Designing a minibinder against YdfA

The target is YdfA from Enterobacteriaceae, with this sequence: MSTHSTISVLCRDGLVRTVYCHQDGYLQHNGRILAEYYNSREAAEALVAPGNIWYLRPRCDRPEGHCEETPADGVTLYFGDCWSPPHIDPRVYHAARVYPDTDTALAEEDYADIGYHYVCDGNCWFVRNLTVRGWKYRPLRDALRGCKR

The starting design is an 85-residue minibinder: MSLLELQLDFLDYLLKNFELEEQYRQVVEQIKEVGENGEISSRKLGDNARPLLINVRQSAVRGSKEAFKKAKRLKKRIDKEMAGQ

Here is the predicted structure of the unmutated complex.
């Protein structure tokens, strides 16, 4: 069983790009990786640009041969690095969802089977734990301080 | 109903009950076809269902709240069957 998450980035073009991340969406894994390795708009944009994510790792520069069967160590694996239907470009198949603003993205991404929403506003990461009733969006670094034990 | 049949019903529901942008409709149709032909495992089909449900909602133009609620319930049944094997 895996903790699912979404990752939203307010990009330089003013649009919000949101991707699904299949594995390990909880604070101690995805939260820490986002805060430590994807801590600039440029890095966050690069992370979400290829589309939906199977699992998140510190790097997202995919080397030749990086796939589900032979993944490179420490490199994010995208659904597009896995199987896709014949004749369908996996980048189209798993493309990021595009929204006009963060409020719209958050409203549309509020699914019962997603455990965490991560949002980069260009300067900071924010997070909401959807598995806990009444959890509000808060700065990711604050949430990480609460889970270090 | 088998896990595969439930998964294919879910994809069929998306195609029939949402007005999808052409590229997303083609993706859902292709996934359904390969699932019907046995070219993708029930596990991999299930793993792809969640991002498709989310993407399909963005594609839907109108009247979709009730349709989306039912799609979510079908997805929950898929998740239960996958957990139970």
């Amino acid at each position: 069983m895996s903790t699912h998450s979404t990752i939203s980035v307010l990009c330089r073009d003013g649009l919000v790009r949101t991707v699904y991340c299949h594995q390990d969406g909880y604070l101690q894994h995805n939260g820490r990786i986002l805060a430590e390795y994807y801590n600039s708009r440029e890095a966050a944009e690069a992370l979400v640009a290829p589309g939906n994510i199977w699992y998140l790792r510190p790097r997202c520069d995919r080397p030749e041969g990086h796939c589900e069967e032979t993944p490179a160590d420490g490199v994010t694996l995208y659904f597009g690095d896995c199987w896709s239907p014949p004749h369908i470009d996996p980048r189209v198949y798993h493309a990021a969802r595009v929204y006009p603003d963060t409020d719209t993205a958050l409203a549309e991404e509020d699914y019962a089977d997603i455990g965490y929403h991560y949002v980069c506003d260009g300067n900071c990461w924010f997070v909401r734990n959807l598995t806990v009733r009444g959890w509000k969006y808060r700065p990711l670094r604050d949430a990480l301080r609460g889970c270090k034990r | 109903m088998s896990l595969l049949e439930l998964q294919l019903d879910f994809l069929d529901y998306l195609l029939k009950n949402f007005e999808l942008e052409e590229q997303y409709r083609q993706v859902v149709e292709q996934i359904k076809e390969v699932g019907e032909n046995g070219e993708i495992s029930s596990r991999k089909l299930g793993d792809n269902a969640r991002p498709l449900l989310i993407n399909v909602r963005q594609s839907a133009v109108r009247g979709s709240k009730e349709a989306f609620k039912k799609a979510k319930r079908l997805k929950k049944r898929i998740d239960k069957e996958m957990a139970g094997q």

Nothing here was measured in an experiment; all structures and binding outcomes are computational predictions.

The binder's loop residue Ile40 rests on target Trp83, and Phe68, in helix 4, rests on target Tyr111. Is it worth putting methionine in place of Ile40 and tyrosine in place of Phe68?

Result: Not for binding; no change is expected, and the starting design remains the running best. Met40 still meets Trp83, while Tyr68 hydrogen-bonds to target Asp110. Binder Lys72 gains a salt bridge to Asp110, but lost contacts with target Tyr20 and Tyr111 may cancel the gains.

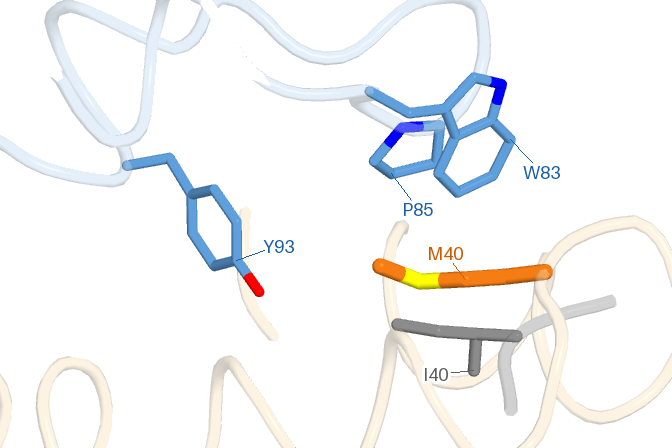
Methionine (orange) in place of Ile40 (gray), with target Trp83, Pro85 and Tyr93 (blue). Throughout, dashed lines are the polar contacts of just the one model drawn; some don't hold up in repeat predictions, and the text doesn't count them.

Binder Gln30, in helix 2, touches target Pro85 and Ile88. Arg50, in helix 3, touches target His4, hydrogen-bonds to Tyr20 and forms a salt bridge with Asp113. Does methionine in place of Gln30, with tyrosine in place of Arg50, reduce affinity?

Result: No, predicted affinity stays about level, and neither replacement is kept. Met30 adds target Pro86, and Tyr50 lies against target Tyr20, Asp113 and Ile114. The new packing may offset the lost polar bonds.

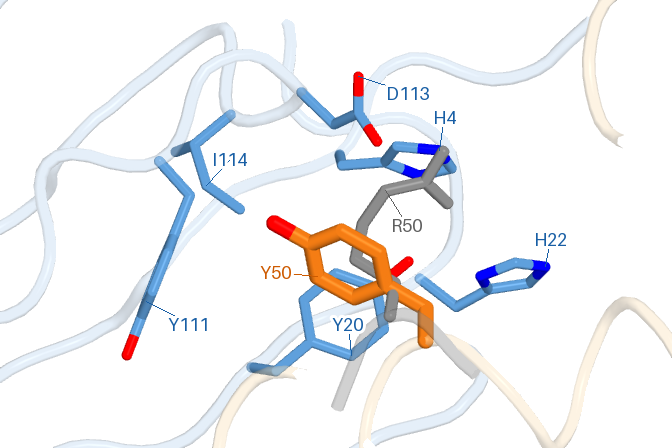
Tyrosine in place of Arg50, with target His4, Tyr20, Asp113 and Ile114.

Binder Lys75, in helix 4, has no lasting contact with the target. Would a variant with glutamate in place of Lys75 bind better or worse than the running best?

Result: Neither; it is predicted to bind about the same and is set aside. Glu75 sits near the similarly negative target Asp113, apparently at little cost in this design.

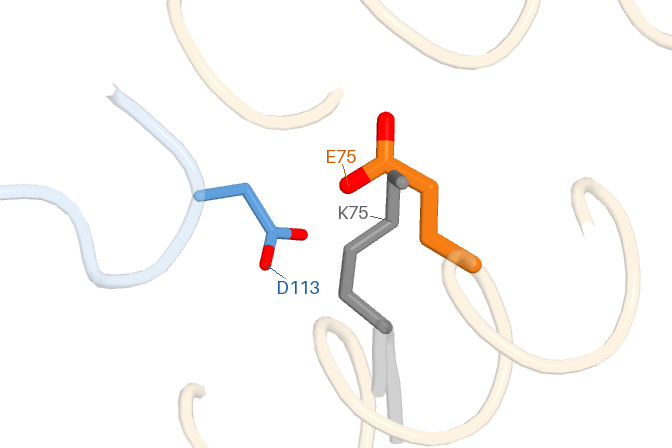
Glutamate in place of Lys75, with target Asp113.

Binder Phe68 leans on target Tyr111. Would tyrosine in place of Phe68, on its own, make binding worse or better?

Result: Neither, by the prediction, so phenylalanine stays. Tyr68 keeps the same contact, suggesting that the ring does the work and the hydroxyl adds little.

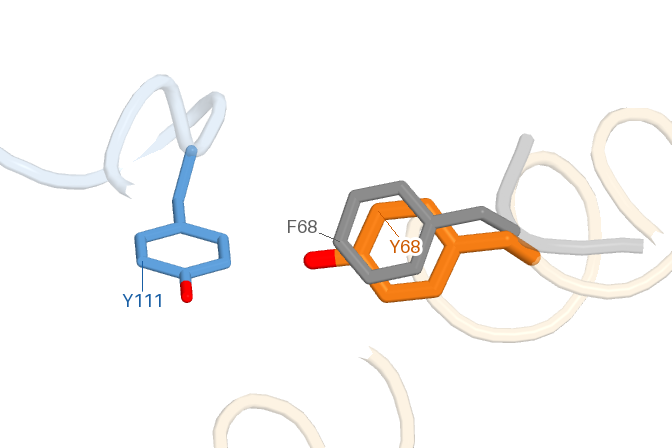
Tyrosine in place of Phe68, with target Tyr111.

Along binder helix 3, Asp47 touches target Trp54, and Ile54 lies among target Tyr20, Arg97 and Tyr111. Binder Gln58 touches target Arg97 and Tyr99 and hydrogen-bonds to the Val98 backbone. Which way would binding move with arginine in place of Asp47, valine in place of Ile54, tyrosine in place of Gln58 and, again beside Tyr111, tyrosine in place of Phe68?

Result: Downward, the prediction says, and the variant is dropped. It cannot be placed reliably on the target. The tyrosine at 68 is neutral alone, so suspicion falls on the other three replacements.

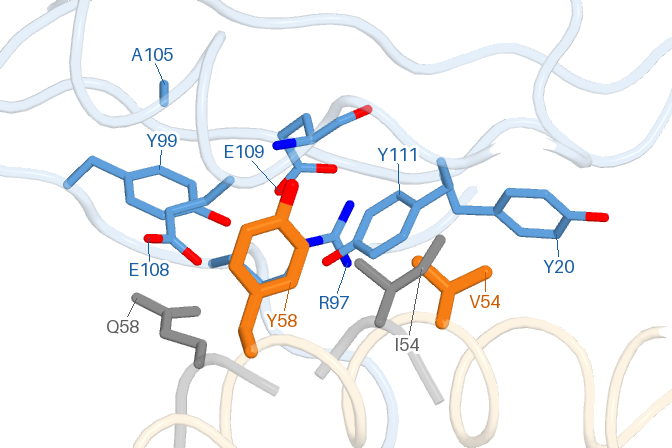
Tyrosine in place of Gln58 and valine in place of Ile54, laid onto the earlier design's pose, with target Tyr20, Arg97, Tyr99 and Tyr111.

Binder Ile54 sits against target Tyr20, Arg97 and Tyr111. Does a variant with leucine in place of Ile54 bind less well than the running best?

Result: No, it is predicted to bind far better and becomes the running best. Leu54 keeps Tyr20 and Arg97 but leaves Tyr111, and binder Asn55 gains a hydrogen bond to the target Tyr93 backbone. That bond also appears in neutral variants, so the contacts hardly explain the gain. Leucine branches farther from the backbone and generally suits helices better, which may help.

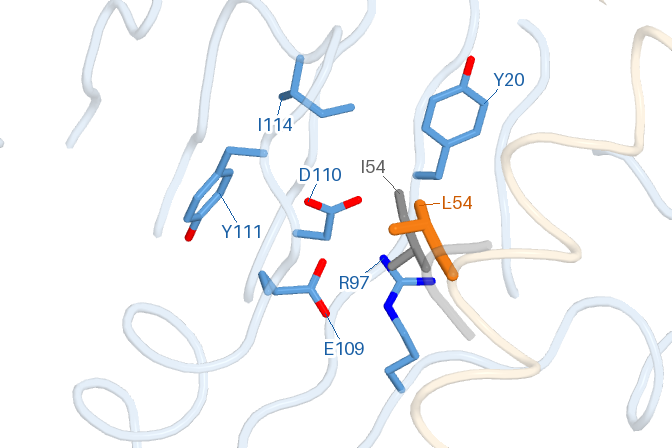
Leucine in place of Ile54, with target Tyr20, Arg97 and Tyr111.

Binder Pro51, in helix 3, nestles among target Tyr20, Phe79 and His94, while Gln58 holds target Arg97 and Val98. Is serine in place of Pro51, with glutamate in place of Gln58, worthwhile?

Result: Probably not; binding is predicted to fall sharply, and no dependable arrangement of the complex emerges. Serine offers little to aromatic neighbours and glutamate adds a charge, so either could be responsible.

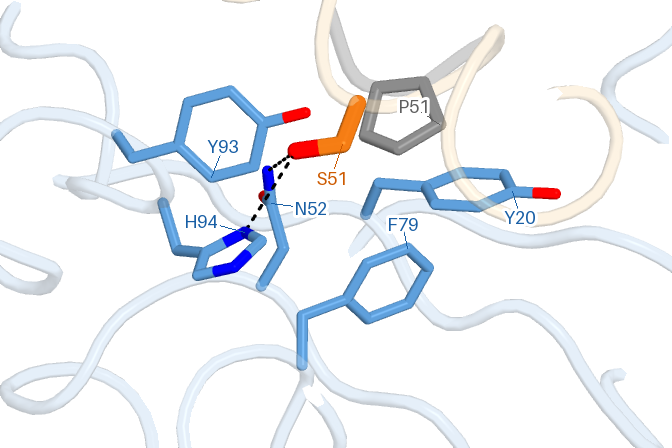
Serine in place of Pro51, with target Tyr20, Phe79 and His94.

Binder Asn55, in helix 3, hydrogen-bonds to target Arg97 and the backbones of Tyr93 and Ala95. Binder Gln30 meets target Ile88, Asp47 meets target Trp54, and Gln58 meets target Arg97 and Val98. Is binding better or worse with tyrosine in place of Gln30, lysine in place of Asp47, aspartate in place of Asn55 and valine in place of Gln58?

Result: Much worse, as computed, with the binder's position left uncertain. Neither aspartate nor valine can donate a side-chain hydrogen bond as the original amides can, a plausible cause that this combination cannot isolate.

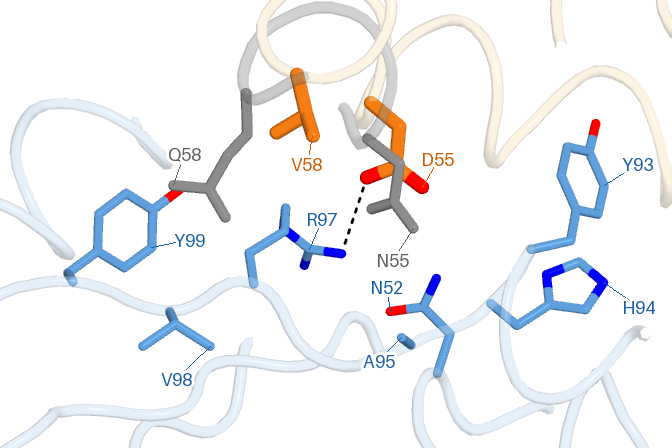
Aspartate in place of Asn55 and valine in place of Gln58, with target Tyr93, Ala95, Arg97 and Val98.

Binder Gln23, in helix 2, touches target Val92, and Asn55 bonds to target Tyr93, Ala95 and Arg97. Would asparagine in place of Gln23 and aspartate in place of Asn55 make binding worse or better?

Result: Far worse in the prediction, again without a trustworthy placement. Two large losses now share Asp55, which suggests, without proving, that this position needs a hydrogen-bond donor.

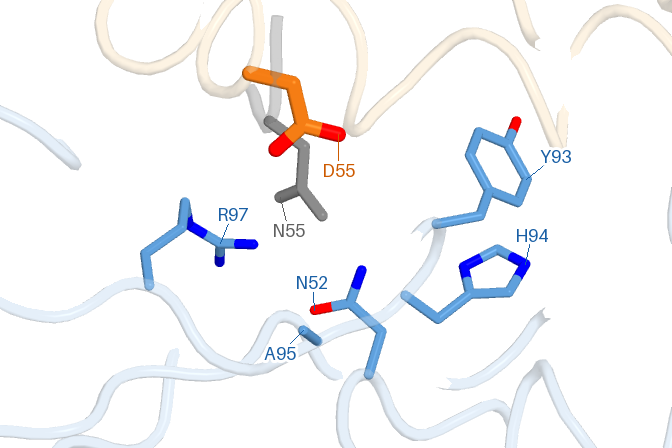
Aspartate in place of Asn55, with target Tyr93, Ala95 and Arg97.

Binder Asn48, in helix 3, touches target Phe79 and hydrogen-bonds to Tyr93 and His94, while Gln58 lies against target Arg97 and Val98. If the running best acquires alanine in place of Asn48 and lysine in place of Gln58, where does binding go?

Result: Steeply downward, according to the prediction, and the new contacts are too uncertain to read. Lysine may be repelled by target Arg97, though losing the Asn48 bonds could also matter.

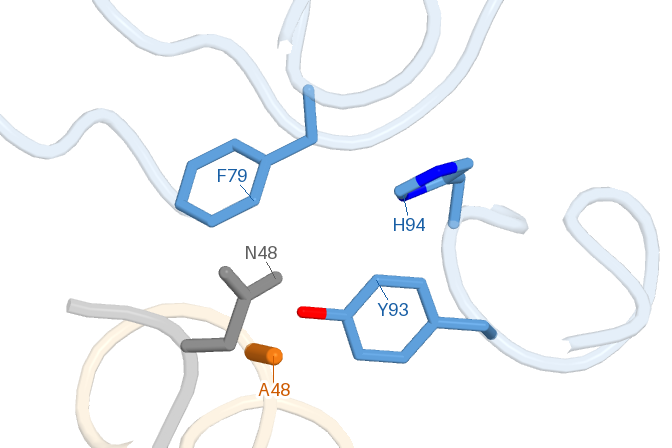
Alanine in place of Asn48, with target Phe79, Tyr93 and His94.

In the running best, which now carries Leu54, Lys75 only grazes target Asp113. Does the variant with glutamate in place of Lys75 bind less well?

Result: Yes, it is expected to, although the same replacement is neutral in the starting design. Glu75 just brushes target Tyr111. Binder Tyr24 loses its hydrogen bond to target Tyr93, and Asn48 loses target Phe79 and His94. Repulsion from Asp113 may shift the binder.

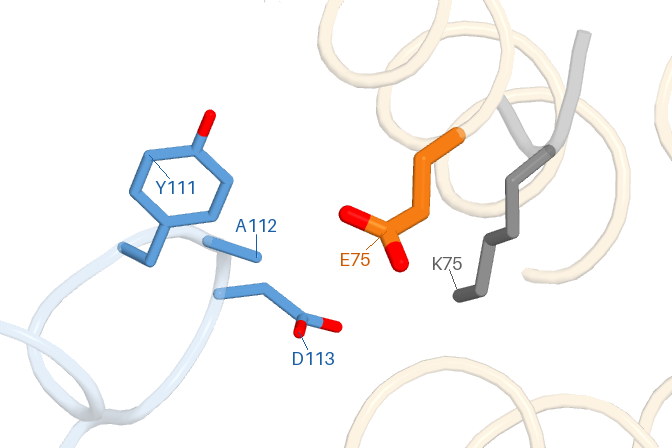
Glutamate in place of Lys75, with target Tyr111, Ala112 and Asp113.

Binder Tyr24, in helix 2, touches target Val92 and hydrogen-bonds to the Tyr93 backbone, while Asn48 bonds to target Tyr93 and His94. Is it worth trying phenylalanine in place of Tyr24 and leucine in place of Asn48?

Result: Probably not; binding is predicted to fall. Phe24 rests on target Tyr93 and Leu48 on target Trp83, while binder Asn55 loses its bond to Tyr93. The new nonpolar contacts apparently do not repay the lost hydrogen bonds.

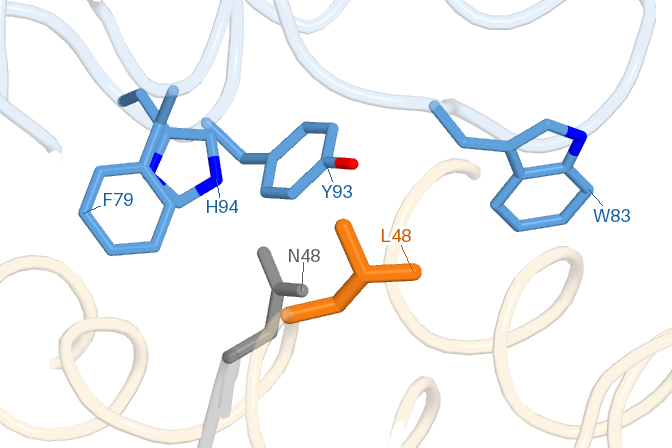
Leucine in place of Asn48, with target Phe79, Trp83, Tyr93 and His94.

Binder Val27, in helix 2, touches target Ile88 and Tyr93. In helix 3, Lys44 pairs with target Glu68 and touches Trp83, Pro51 meets target Tyr20, Phe79 and His94, and Leu54 meets target Tyr20 and Arg97. Is affinity reduced by lysine in place of Val27, arginine in place of Lys44, isoleucine in place of Pro51 and methionine in place of Leu54?

Result: No, predicted affinity rises, and all four enter the running best. Lys27 hydrogen-bonds to Tyr93, Arg44 keeps the salt bridge, Ile51 meets target Tyr20, Asn52 and Phe79, and Met54 reaches target Tyr111. Removing a proline may steady the helix, and flexible methionine may fit well, but no single replacement can claim the credit.

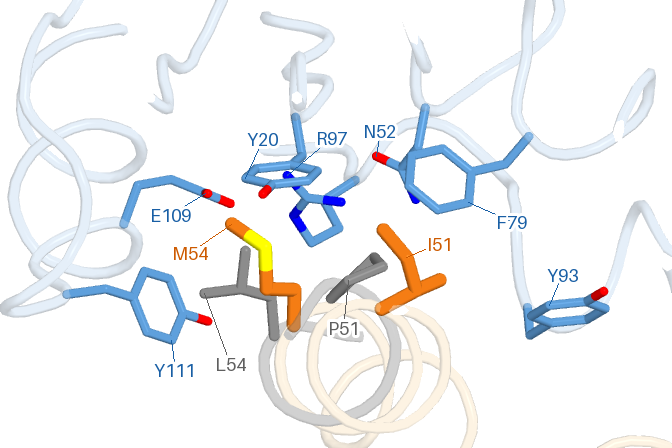
Isoleucine in place of Pro51 and methionine in place of Leu54, with target Tyr20, Asn52, Phe79, Arg97 and Tyr111.

Binder Lys27 now touches target Ile88 and bonds to Tyr93, while Asn48 only skims target Trp83. Does a variant with valine in place of Lys27 and alanine in place of Asn48 bind better or worse?

Result: Better; modelled binding improves, and this becomes the running best. Val27 fits against target Ile88, Val92 and Tyr93, and Ala48 scarcely reaches Tyr93. Binder Ile31 gains target Pro85 and Tyr93, and binder Arg43 pairs with target Glu68. Valine probably suits this nonpolar patch, and Asn48, already without its hydrogen bonds, may have little left to lose.

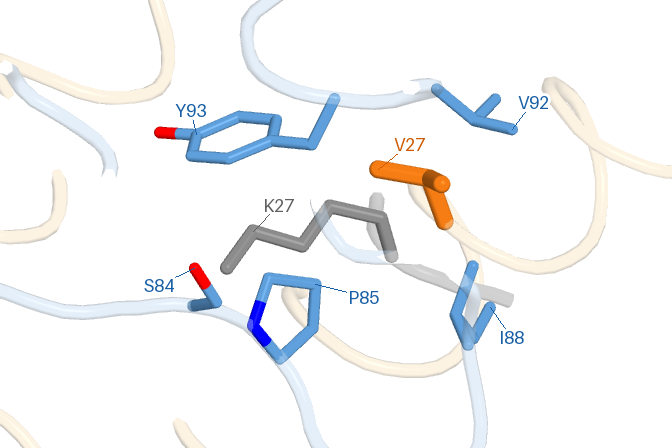
Valine in place of Lys27, with target Ile88, Val92 and Tyr93.

Binder Arg44 pairs with target Glu68 and rests on Trp83, while Asn55 hydrogen-bonds to target Ala95 and Arg97. Would lysine in place of Arg44 and serine in place of Asn55 make binding worse or better?

Result: Worse, as predicted. Both new side chains make only glancing contact, and binder Arg43 also loses its salt bridge. Serine may be too short to reach asparagine's partners. Lys44 does reach Glu68 in earlier designs, so its share of the loss is unclear.

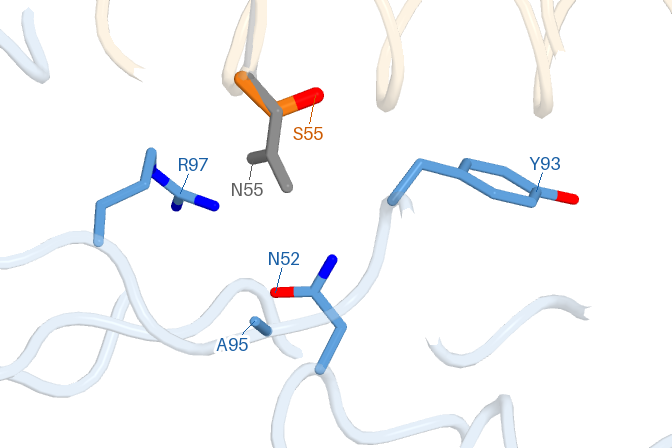
Serine in place of Asn55, with target Tyr93, Ala95 and Arg97.

Binder Val27 touches target Ile88, Val92 and Tyr93, Ile51 touches target Asn52, Phe79 and Tyr93, and Asn55 bonds to target Ala95 and Arg97. Binder Arg57, in helix 3, pairs with target Glu108. Which way does binding move with leucine in place of Val27, methionine in place of Ile51, tryptophan in place of Asn55 and histidine in place of Arg57?

Result: A long way down, by the prediction, with no reliable bound structure. Tryptophan may crowd the site that asparagine fits, and histidine probably forfeits the salt bridge, but the effects cannot be separated.

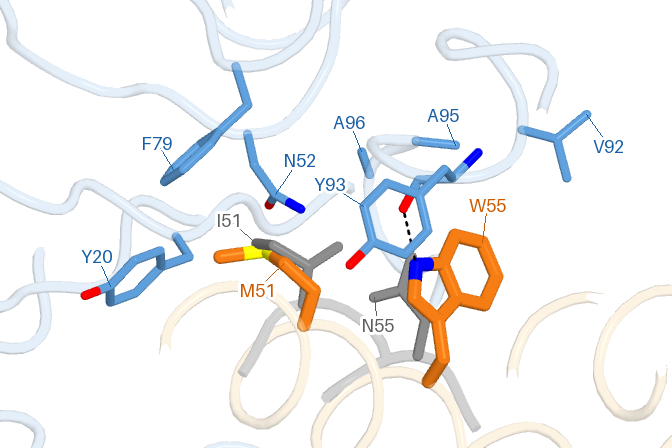
Methionine in place of Ile51 and tryptophan in place of Asn55, with target Asn52, Phe79, Tyr93 and Ala95.

Binder Arg43, in helix 3, pairs with target Glu68, and Met54 lies among target Tyr20, Arg97 and Tyr111. Do tryptophan in place of Arg43 and glutamate in place of Met54 reduce affinity?

Result: Yes, computed affinity drops greatly, and where the binder sits is unresolved. Tryptophan cannot form the salt bridge, and burying a charge between tyrosines is probably costly even with Arg97 nearby.

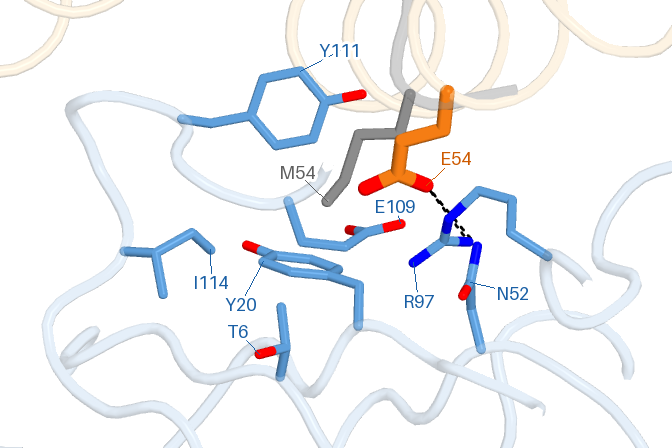
Glutamate in place of Met54, with target Tyr20, Arg97, Glu109 and Tyr111.

Binder Gln23 touches target Val92, and Gln58 touches target Arg97 and bonds to the Val98 backbone. Would a variant with lysine in place of Gln23 and aspartate in place of Gln58 bind better or worse?

Result: Worse; predicted binding drops a long way. Both positions keep their contacts, while binder Met54 gains target Ile114 and Arg43 loses target Glu68. These shifts do not readily explain so large a loss.

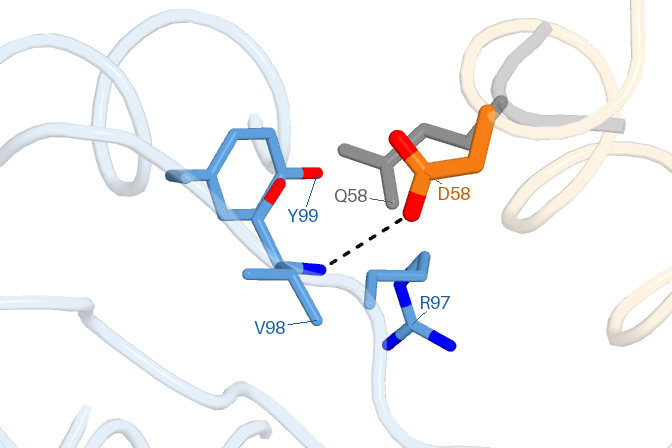
Aspartate in place of Gln58, with target Arg97, Val98 and Tyr99.

Binder Val27 meets target Ile88, Val92 and Tyr93, and Phe68 rests on target Tyr111. Does a variant with isoleucine in place of Val27 and leucine in place of Phe68 bind less well?

Result: Yes, far less well in the prediction. Ile27 keeps the same partners, but Leu68 finds no stable contact. Binder Val34, Arg43 and Asp47 lose target Trp83, Glu68 and Trp54, respectively. The missing ring or the extra bulk at 27 may unsettle the wider interface.

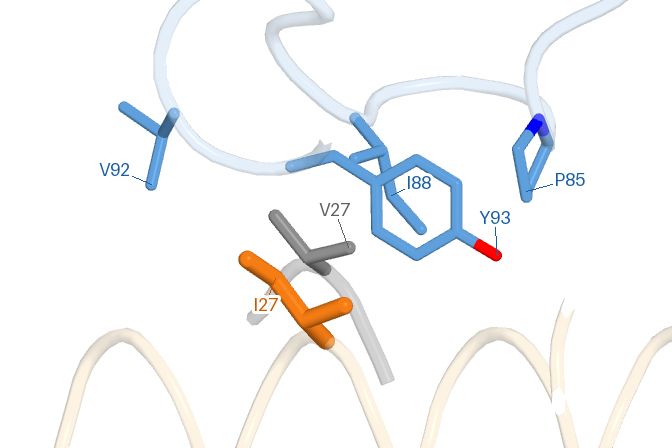
Isoleucine in place of Val27, with target Ile88, Val92 and Tyr93.

The best design overall has arginine in place of Lys44, alanine in place of Asn48, isoleucine in place of Pro51 and methionine in place of Ile54. It is predicted to bind far better than the start, with a confidently modelled interface.

Its sequence is: MSLLELQLDFLDYLLKNFELEEQYRQVVEQIKEVGENGEISSRRLGDAARILLMNVRQSAVRGSKEAFKKAKRLKKRIDKEMAGQ

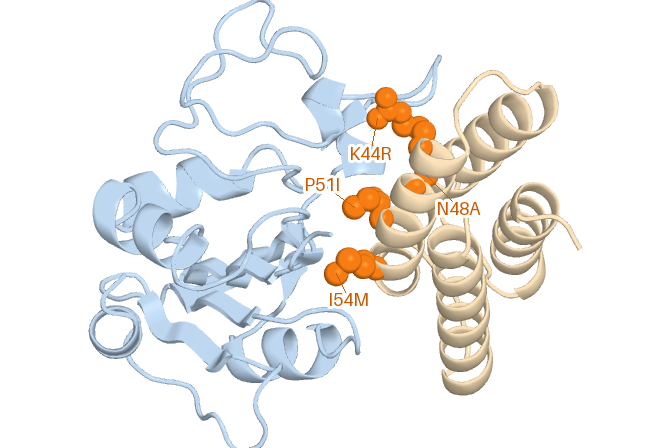
The final complex, with the target pale blue, the binder pale orange and the side chains that differ from the start as orange spheres.

What, then, does YdfA want from a binder? The predictions favor an interface centred on helix 3, with nonpolar side chains at its middle. The clearest evidence is at binder position 54, facing target Tyr20 and Arg97, where leucine alone gives a large predicted gain. The best design has methionine there and isoleucine at 51, against target Phe79. Beside these, the predictions favor the neutral amides Asn55 and Gln58, which hydrogen-bond to the target backbone. Binder arginines supply salt bridges, from 43 and 44 to target Glu68, from 57 to target Glu108 and from 50 to target Asp113, though the last seems replaceable.

On the flanks, the predictions favor valine at binder position 27 against target Ile88, Val92 and Tyr93, nonpolar residues at 31, 34 and 40 around target Trp83, and an aromatic ring at 68 beside target Tyr111. Alanine serves at 48 once that position's hydrogen bonds are gone. They argue against serine at 51, negative charge at 54 or 75, leucine at 68 and any of the tested replacements of Asn55 or Gln58. Most of these warnings come from combined replacements, so the blame on any one is provisional.